# Side chains at the interface of a minibinder and an acetyltransferase

The target was a GCN5-related N-acetyltransferase from Maricaulis.

Target sequence: MTPKAEAVGPSSAEALAALHARCFPHGWTAREIGSLLNLPGCIGLACRVDGQFVALALFRQALDEAELLTLATEPDFRRRGLADIILTSGETRLCDQGVARIFLEVSEKNPAAAALYKRAGYGEIARRKDYYRDGSDARVLEKWLRKDGQTGP

Starting binder sequence: SAALEALRREARRRFGGEVERRFAEEERRLREEGVDPEDREAFVARVARLALRMLSRTGLKDEELRALDRHVEEELRAARFLKSLPRQ

All structures and binding outcomes described here were computed, and none was measured.

## Helix 3 of the binder

The first swap was A48Y, and the verdict was a large predicted gain in binding. Neither alanine nor tyrosine at this helix 3 position kept hold of the target. Nearby, however, binder Arg46 came to rest on target Ala62, and binder Arg49 formed a salt bridge with target Asp64. The larger ring may have acted indirectly, by adjusting how the helix sat. This variant became the template, the design on which further swaps were made.

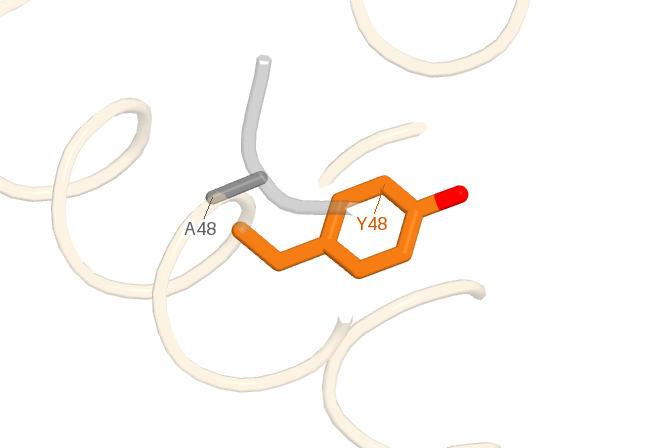
A48Y, with no target residue near enough to draw; close-ups show old side chains in gray, new ones in orange and target residues in blue. In every panel, a dashed line is a polar contact in that particular model; the description keeps to bonds found in a majority of the models.

Next came E38H, which greatly worsened modelled binding. Binder Glu38, in helix 3, had formed a salt bridge with target Arg128, whereas the largely neutral histidine only grazed it. The binder shifted, and helix 3 lost contacts with target Ala62, Leu63 and Asp64, suggesting that the charge pair had helped to position it.

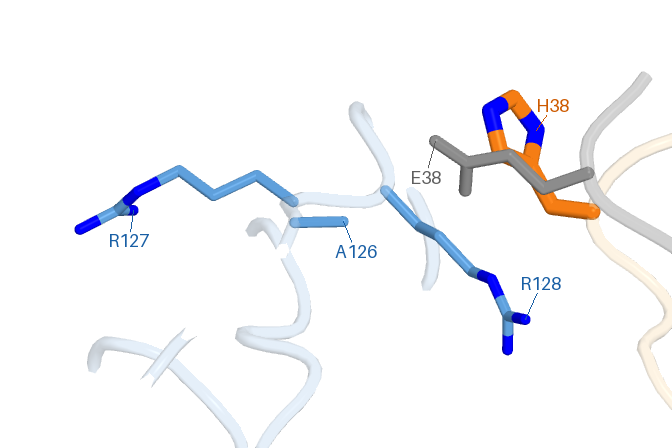
E38H beside target Ala126, Arg127 and Arg128.

## The helices and the C-terminal tail

With E75N, P86R and R87P applied, predicted binding was sharply reduced. In helix 4, Asn75 offered target Arg60 a hydrogen bond in place of a salt bridge. In the binder's tail, Arg86 kept the backbone bond to target Trp28, but lost proline's packing on target His26 and Trp28 and approached the like-charged target Arg133. Binder Pro87 still lay against target Tyr131 and Tyr132, without the hydrogen bond to the Tyr131 backbone. Any of these changes could have contributed.

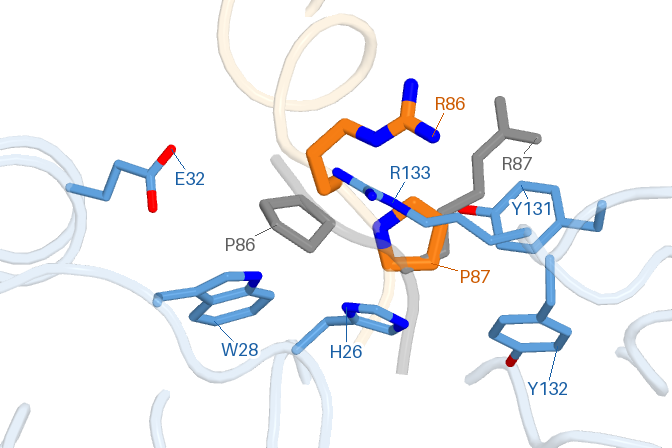
P86R and R87P among target His26, Trp28, Tyr131, Tyr132 and Arg133.

Against the template, the combination of R46E, R49Q and L85K lost heavily on computed binding. No reliable pose emerged, so only the old contacts could be read. Binder Arg46 had touched target Ala62, Arg49 had paired with target Asp64, and Leu85 had nestled against target Trp28, Glu32 and Leu36. Removing positive charge near an acidic patch and adding it at a mostly nonpolar site were both plausible costs.

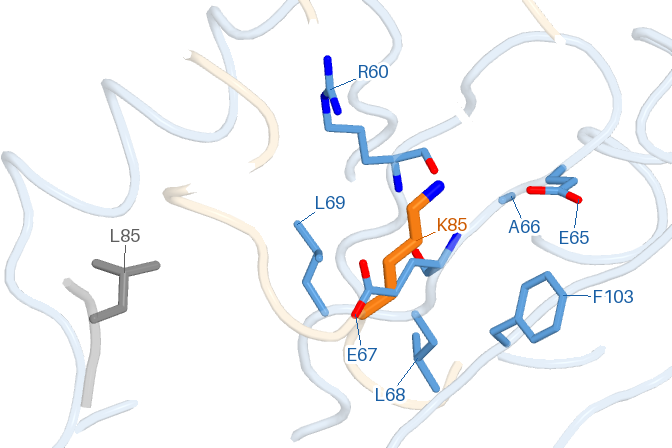
L85K, with the variant laid onto the earlier design's pose, near target Arg60, Glu67, Leu69 and Phe103.

When the binder carried Q88L, its predicted affinity held steady. Leucine packed against target His20, Phe24 and Trp28 as glutamine had, but could not hydrogen-bond to the backbone of target His26. Binder Arg46 also left target Ala62. A better match to the aromatic rings may have offset these losses. The template kept Gln88.

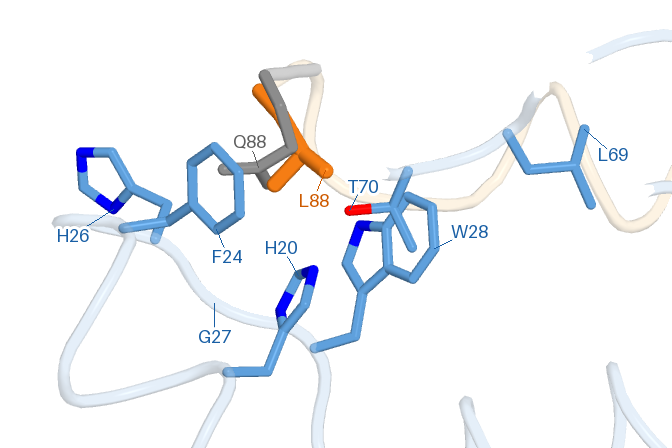
Q88L among target His20, Phe24, His26 and Trp28.

The binder carrying A45R matched the template in modelled binding. Alanine had made no lasting contact from helix 3, while arginine reached target Glu65 to form a salt bridge. It also came close to target Arg101, so attraction and repulsion may have cancelled. The template was unchanged.

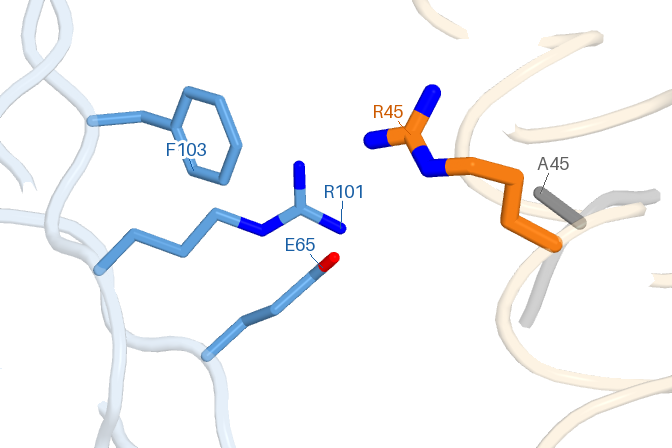
A45R near target Glu65, Arg101 and Phe103.

For H71N, the computed verdict was neutral. Neither side chain at this helix 4 position engaged the target steadily, which fitted the lack of effect, and the swap was not kept.

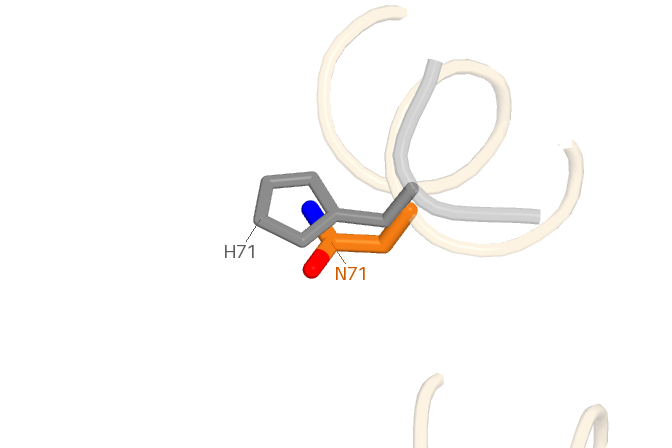
H71N, with no target residue near enough to draw.

The next variant combined R49A, R87Q and Q88T, which greatly worsened predicted binding. Binder Ala49 touched target Leu63 but gave up the salt bridge to target Asp64. Binder Gln87 bonded to the backbone at target Tyr131 and Arg133, yet no longer packed on Tyr131. The shorter Thr88 kept target Phe24 and Trp28 while losing His20 and His26. Each position surrendered something, so no single swap could be blamed.

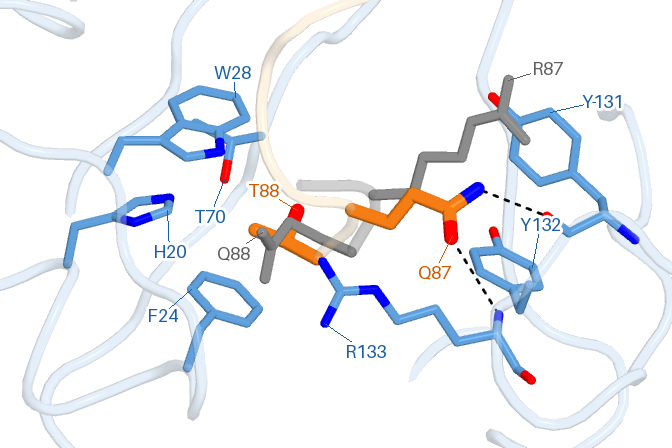
Q88T and R87Q near target His20, Phe24, Trp28, Tyr131 and Tyr132.

With L85N, P86I and Q88V applied, expected binding fell steeply, and the binder could not be placed with confidence. All three original tail residues had packed around target Trp28. A polar residue at 85, the loss of proline's rigidity at 86 and a shorter reach at 88 might each have loosened that grip.

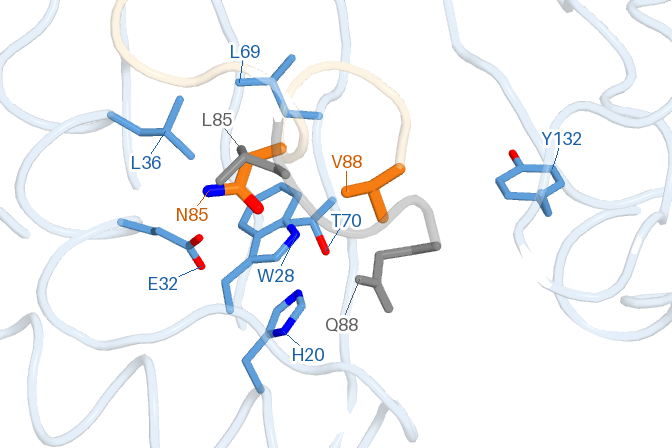
Q88V and L85N near target His20, Trp28, Glu32 and Leu36.

Against the template, R46D lost by a wide margin on predicted binding. Binder Arg46 had rested on target Ala62 despite the nearby positive charge of target Arg60. Aspartate instead faced the negative charge of target Glu65, and the bridge from binder Arg49 to target Asp64 disappeared. This acidic stretch of the target probably repelled the new carboxylate.

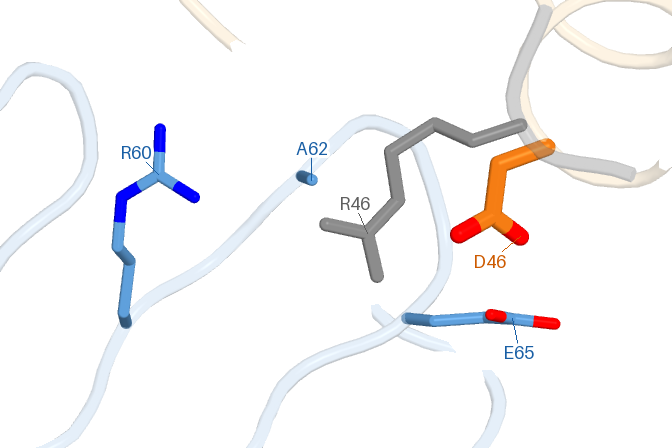
R46D near target Arg60, Ala62 and Glu65.

When the binder carried L85R, its computed affinity dropped sharply, and no dependable pose was found. Arginine might have seemed a partner for target Glu32, but leucine had also fitted against target Trp28 and Leu36. This single swap suggested a need for a nonpolar side chain, in keeping with the variants containing Lys85 and Asn85.

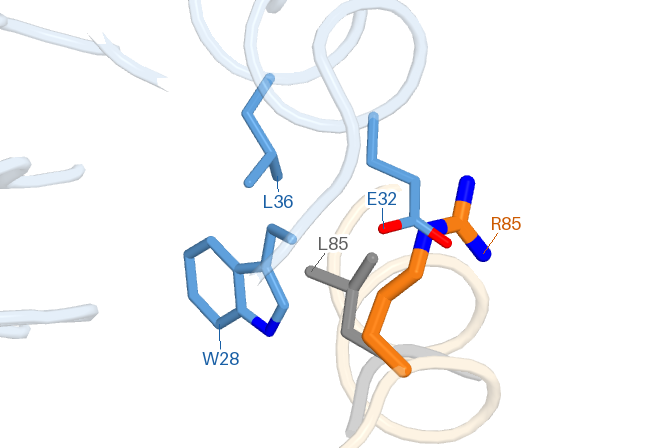
L85R beside target Trp28, Glu32 and Leu36.

The binder carrying E74I, F81I and Q88L outperformed the template in predicted binding. In helix 4, Ile74 settled on target Pro40, which glutamate had only brushed. Binder Ile81 kept phenylalanine's contacts with target Ser35, Leu36 and Leu39 but left Glu32, and binder Leu88 again met target His20, Phe24 and Trp28. Elsewhere, binder Arg77 reached target Leu39, and binder Arg53 replaced Arg49 as the partner of target Asp64.

Since Q88L alone had been neutral, nonpolar packing along helix 4 was a likely contributor, although neither isoleucine was tested separately. All three swaps entered the template.

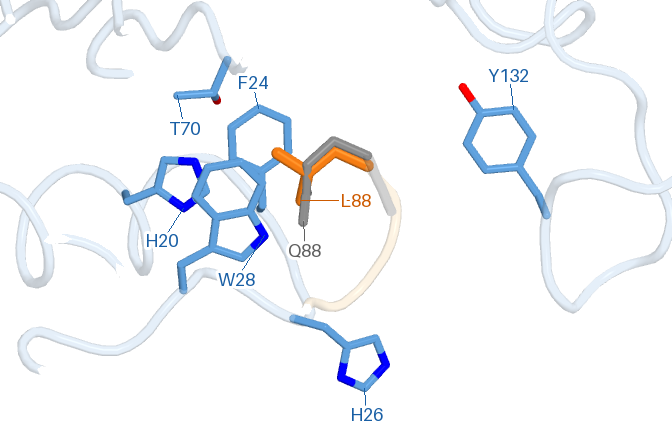
Q88L near target His20, Phe24, Trp28 and Tyr132.

## The loops and the face of helix 3

For L60I, the verdict was a large predicted loss. This binder loop position had no steady target contact with either residue. Binder Glu38 and Arg49 lost their packing on target Arg128 and Glu65, respectively, while binder Ala78 regained target Leu39. These small changes did not explain the size of the loss.

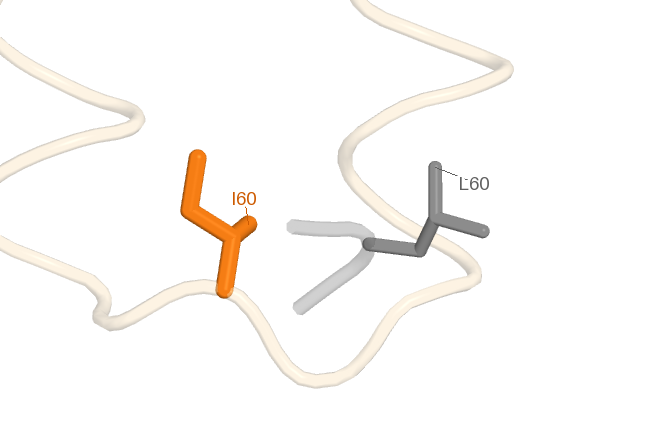
L60I, with the old binder laid onto the new pose and no target residue near enough to draw.

Then came R46F, M54Y and R87S, which together worsened modelled binding. Binder Phe46 traded a salt bridge with target Glu67 for packing on target Ala62 and Leu63. Also in helix 3, Tyr54 touched Leu63 as methionine had. In the tail, the short Ser87 only skimmed target His26 and Tyr132 and lost the hold on Tyr131. The added packing apparently did not repay these losses.

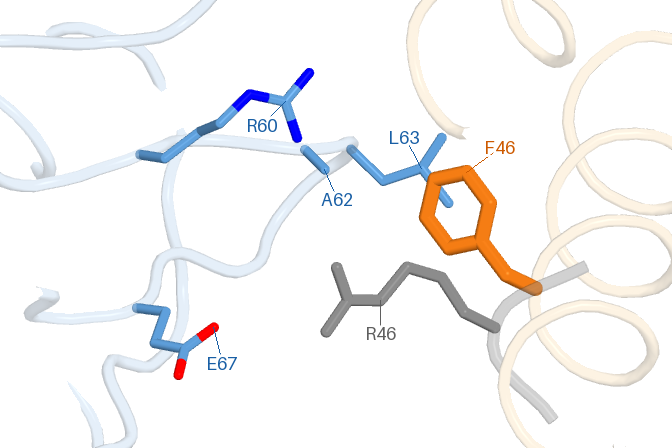
R46F among target Arg60, Ala62, Leu63 and Glu67.

With A45R applied to the current template, predicted binding was enhanced, and the swap was carried forward. As before, the arginine paired with target Glu65 close to target Arg101. This time, binder Asp36 also gained a salt bridge to target Arg128, and binder Arg49 recovered its bridge to target Asp64, although binder Asp39 drew near the like-charged target Glu105. These wider adjustments may explain why a previously neutral swap helped in a new background.

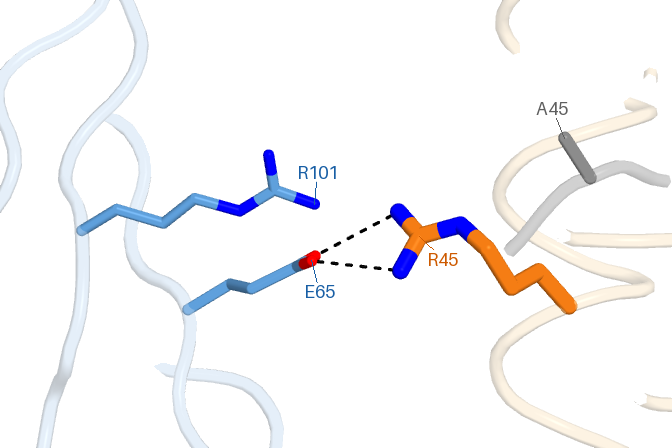
A45R beside target Glu65 and Arg101.

Against this template, R87M lost heavily on computed binding. Methionine preserved the tail's packing on target Tyr131 and Tyr132, but the hydrogen bond to the Tyr131 backbone was gone, as was the bridge from binder Arg45 to target Glu65. Packing alone therefore seemed insufficient at position 87.

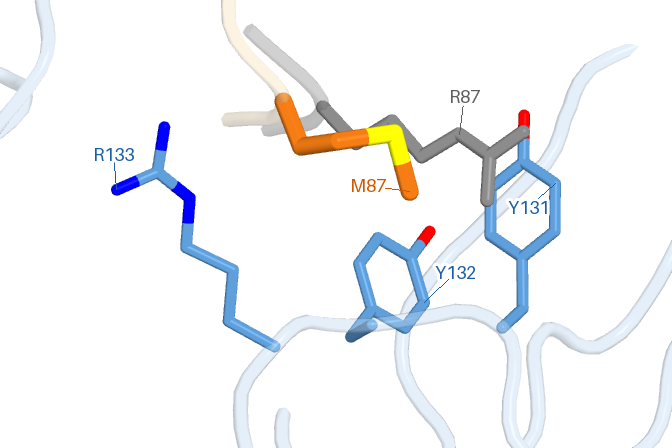
R87M near target Tyr131, Tyr132 and Arg133.

When the binder carried D36Q, its predicted affinity fell. The loop aspartate had paired with target Arg128, whereas the neutral glutamine found no steady partner. As with E38H, the result suggested that this arginine favored a negative charge opposite it.

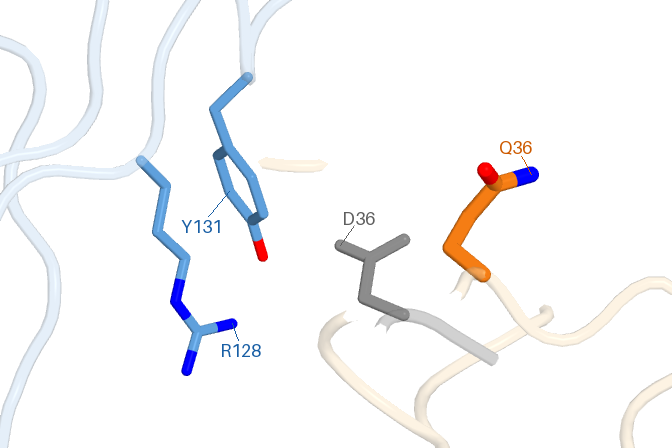
D36Q near target Arg128 and Tyr131.

## The interface as a whole

The best design carried A45R, A48Y, E74I, F81I and Q88L. It was predicted to bind far better than the starting binder, with a confidently modelled interface.

Final binder sequence: SAALEALRREARRRFGGEVERRFAEEERRLREEGVDPEDREAFVRRVYRLALRMLSRTGLKDEELRALDRHVEIELRAARILKSLPRL

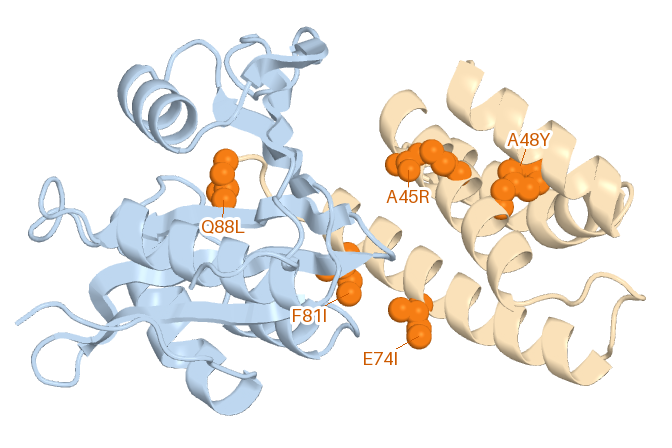
The final complex, with the target in pale blue, the binder in pale orange and side chains that differ from the start as orange spheres.

The predictions favored a tail gathered around target Trp28, with leucine at binder position 85, proline at 86 and leucine or glutamine at 88. Binder Arg87 added both packing and a hydrogen bond at target Tyr131. Along helix 4, they favored the design with isoleucines at 74 and 81, facing target Pro40, Leu36 and Leu39, and with binder Glu75 paired to target Arg60.

In and around helix 3, they favored complementary charges: arginines at 45 and 49 opposite target Glu65 and Asp64, and acidic residues such as Asp36 opposite target Arg128. Binder Tyr48 and Leu60 were also preferred, despite making no steady target contact. The predictions argued against an acid at 46, a charged or polar residue at 85, a purely nonpolar residue at 87, and the removal of negative charge facing target Arg128.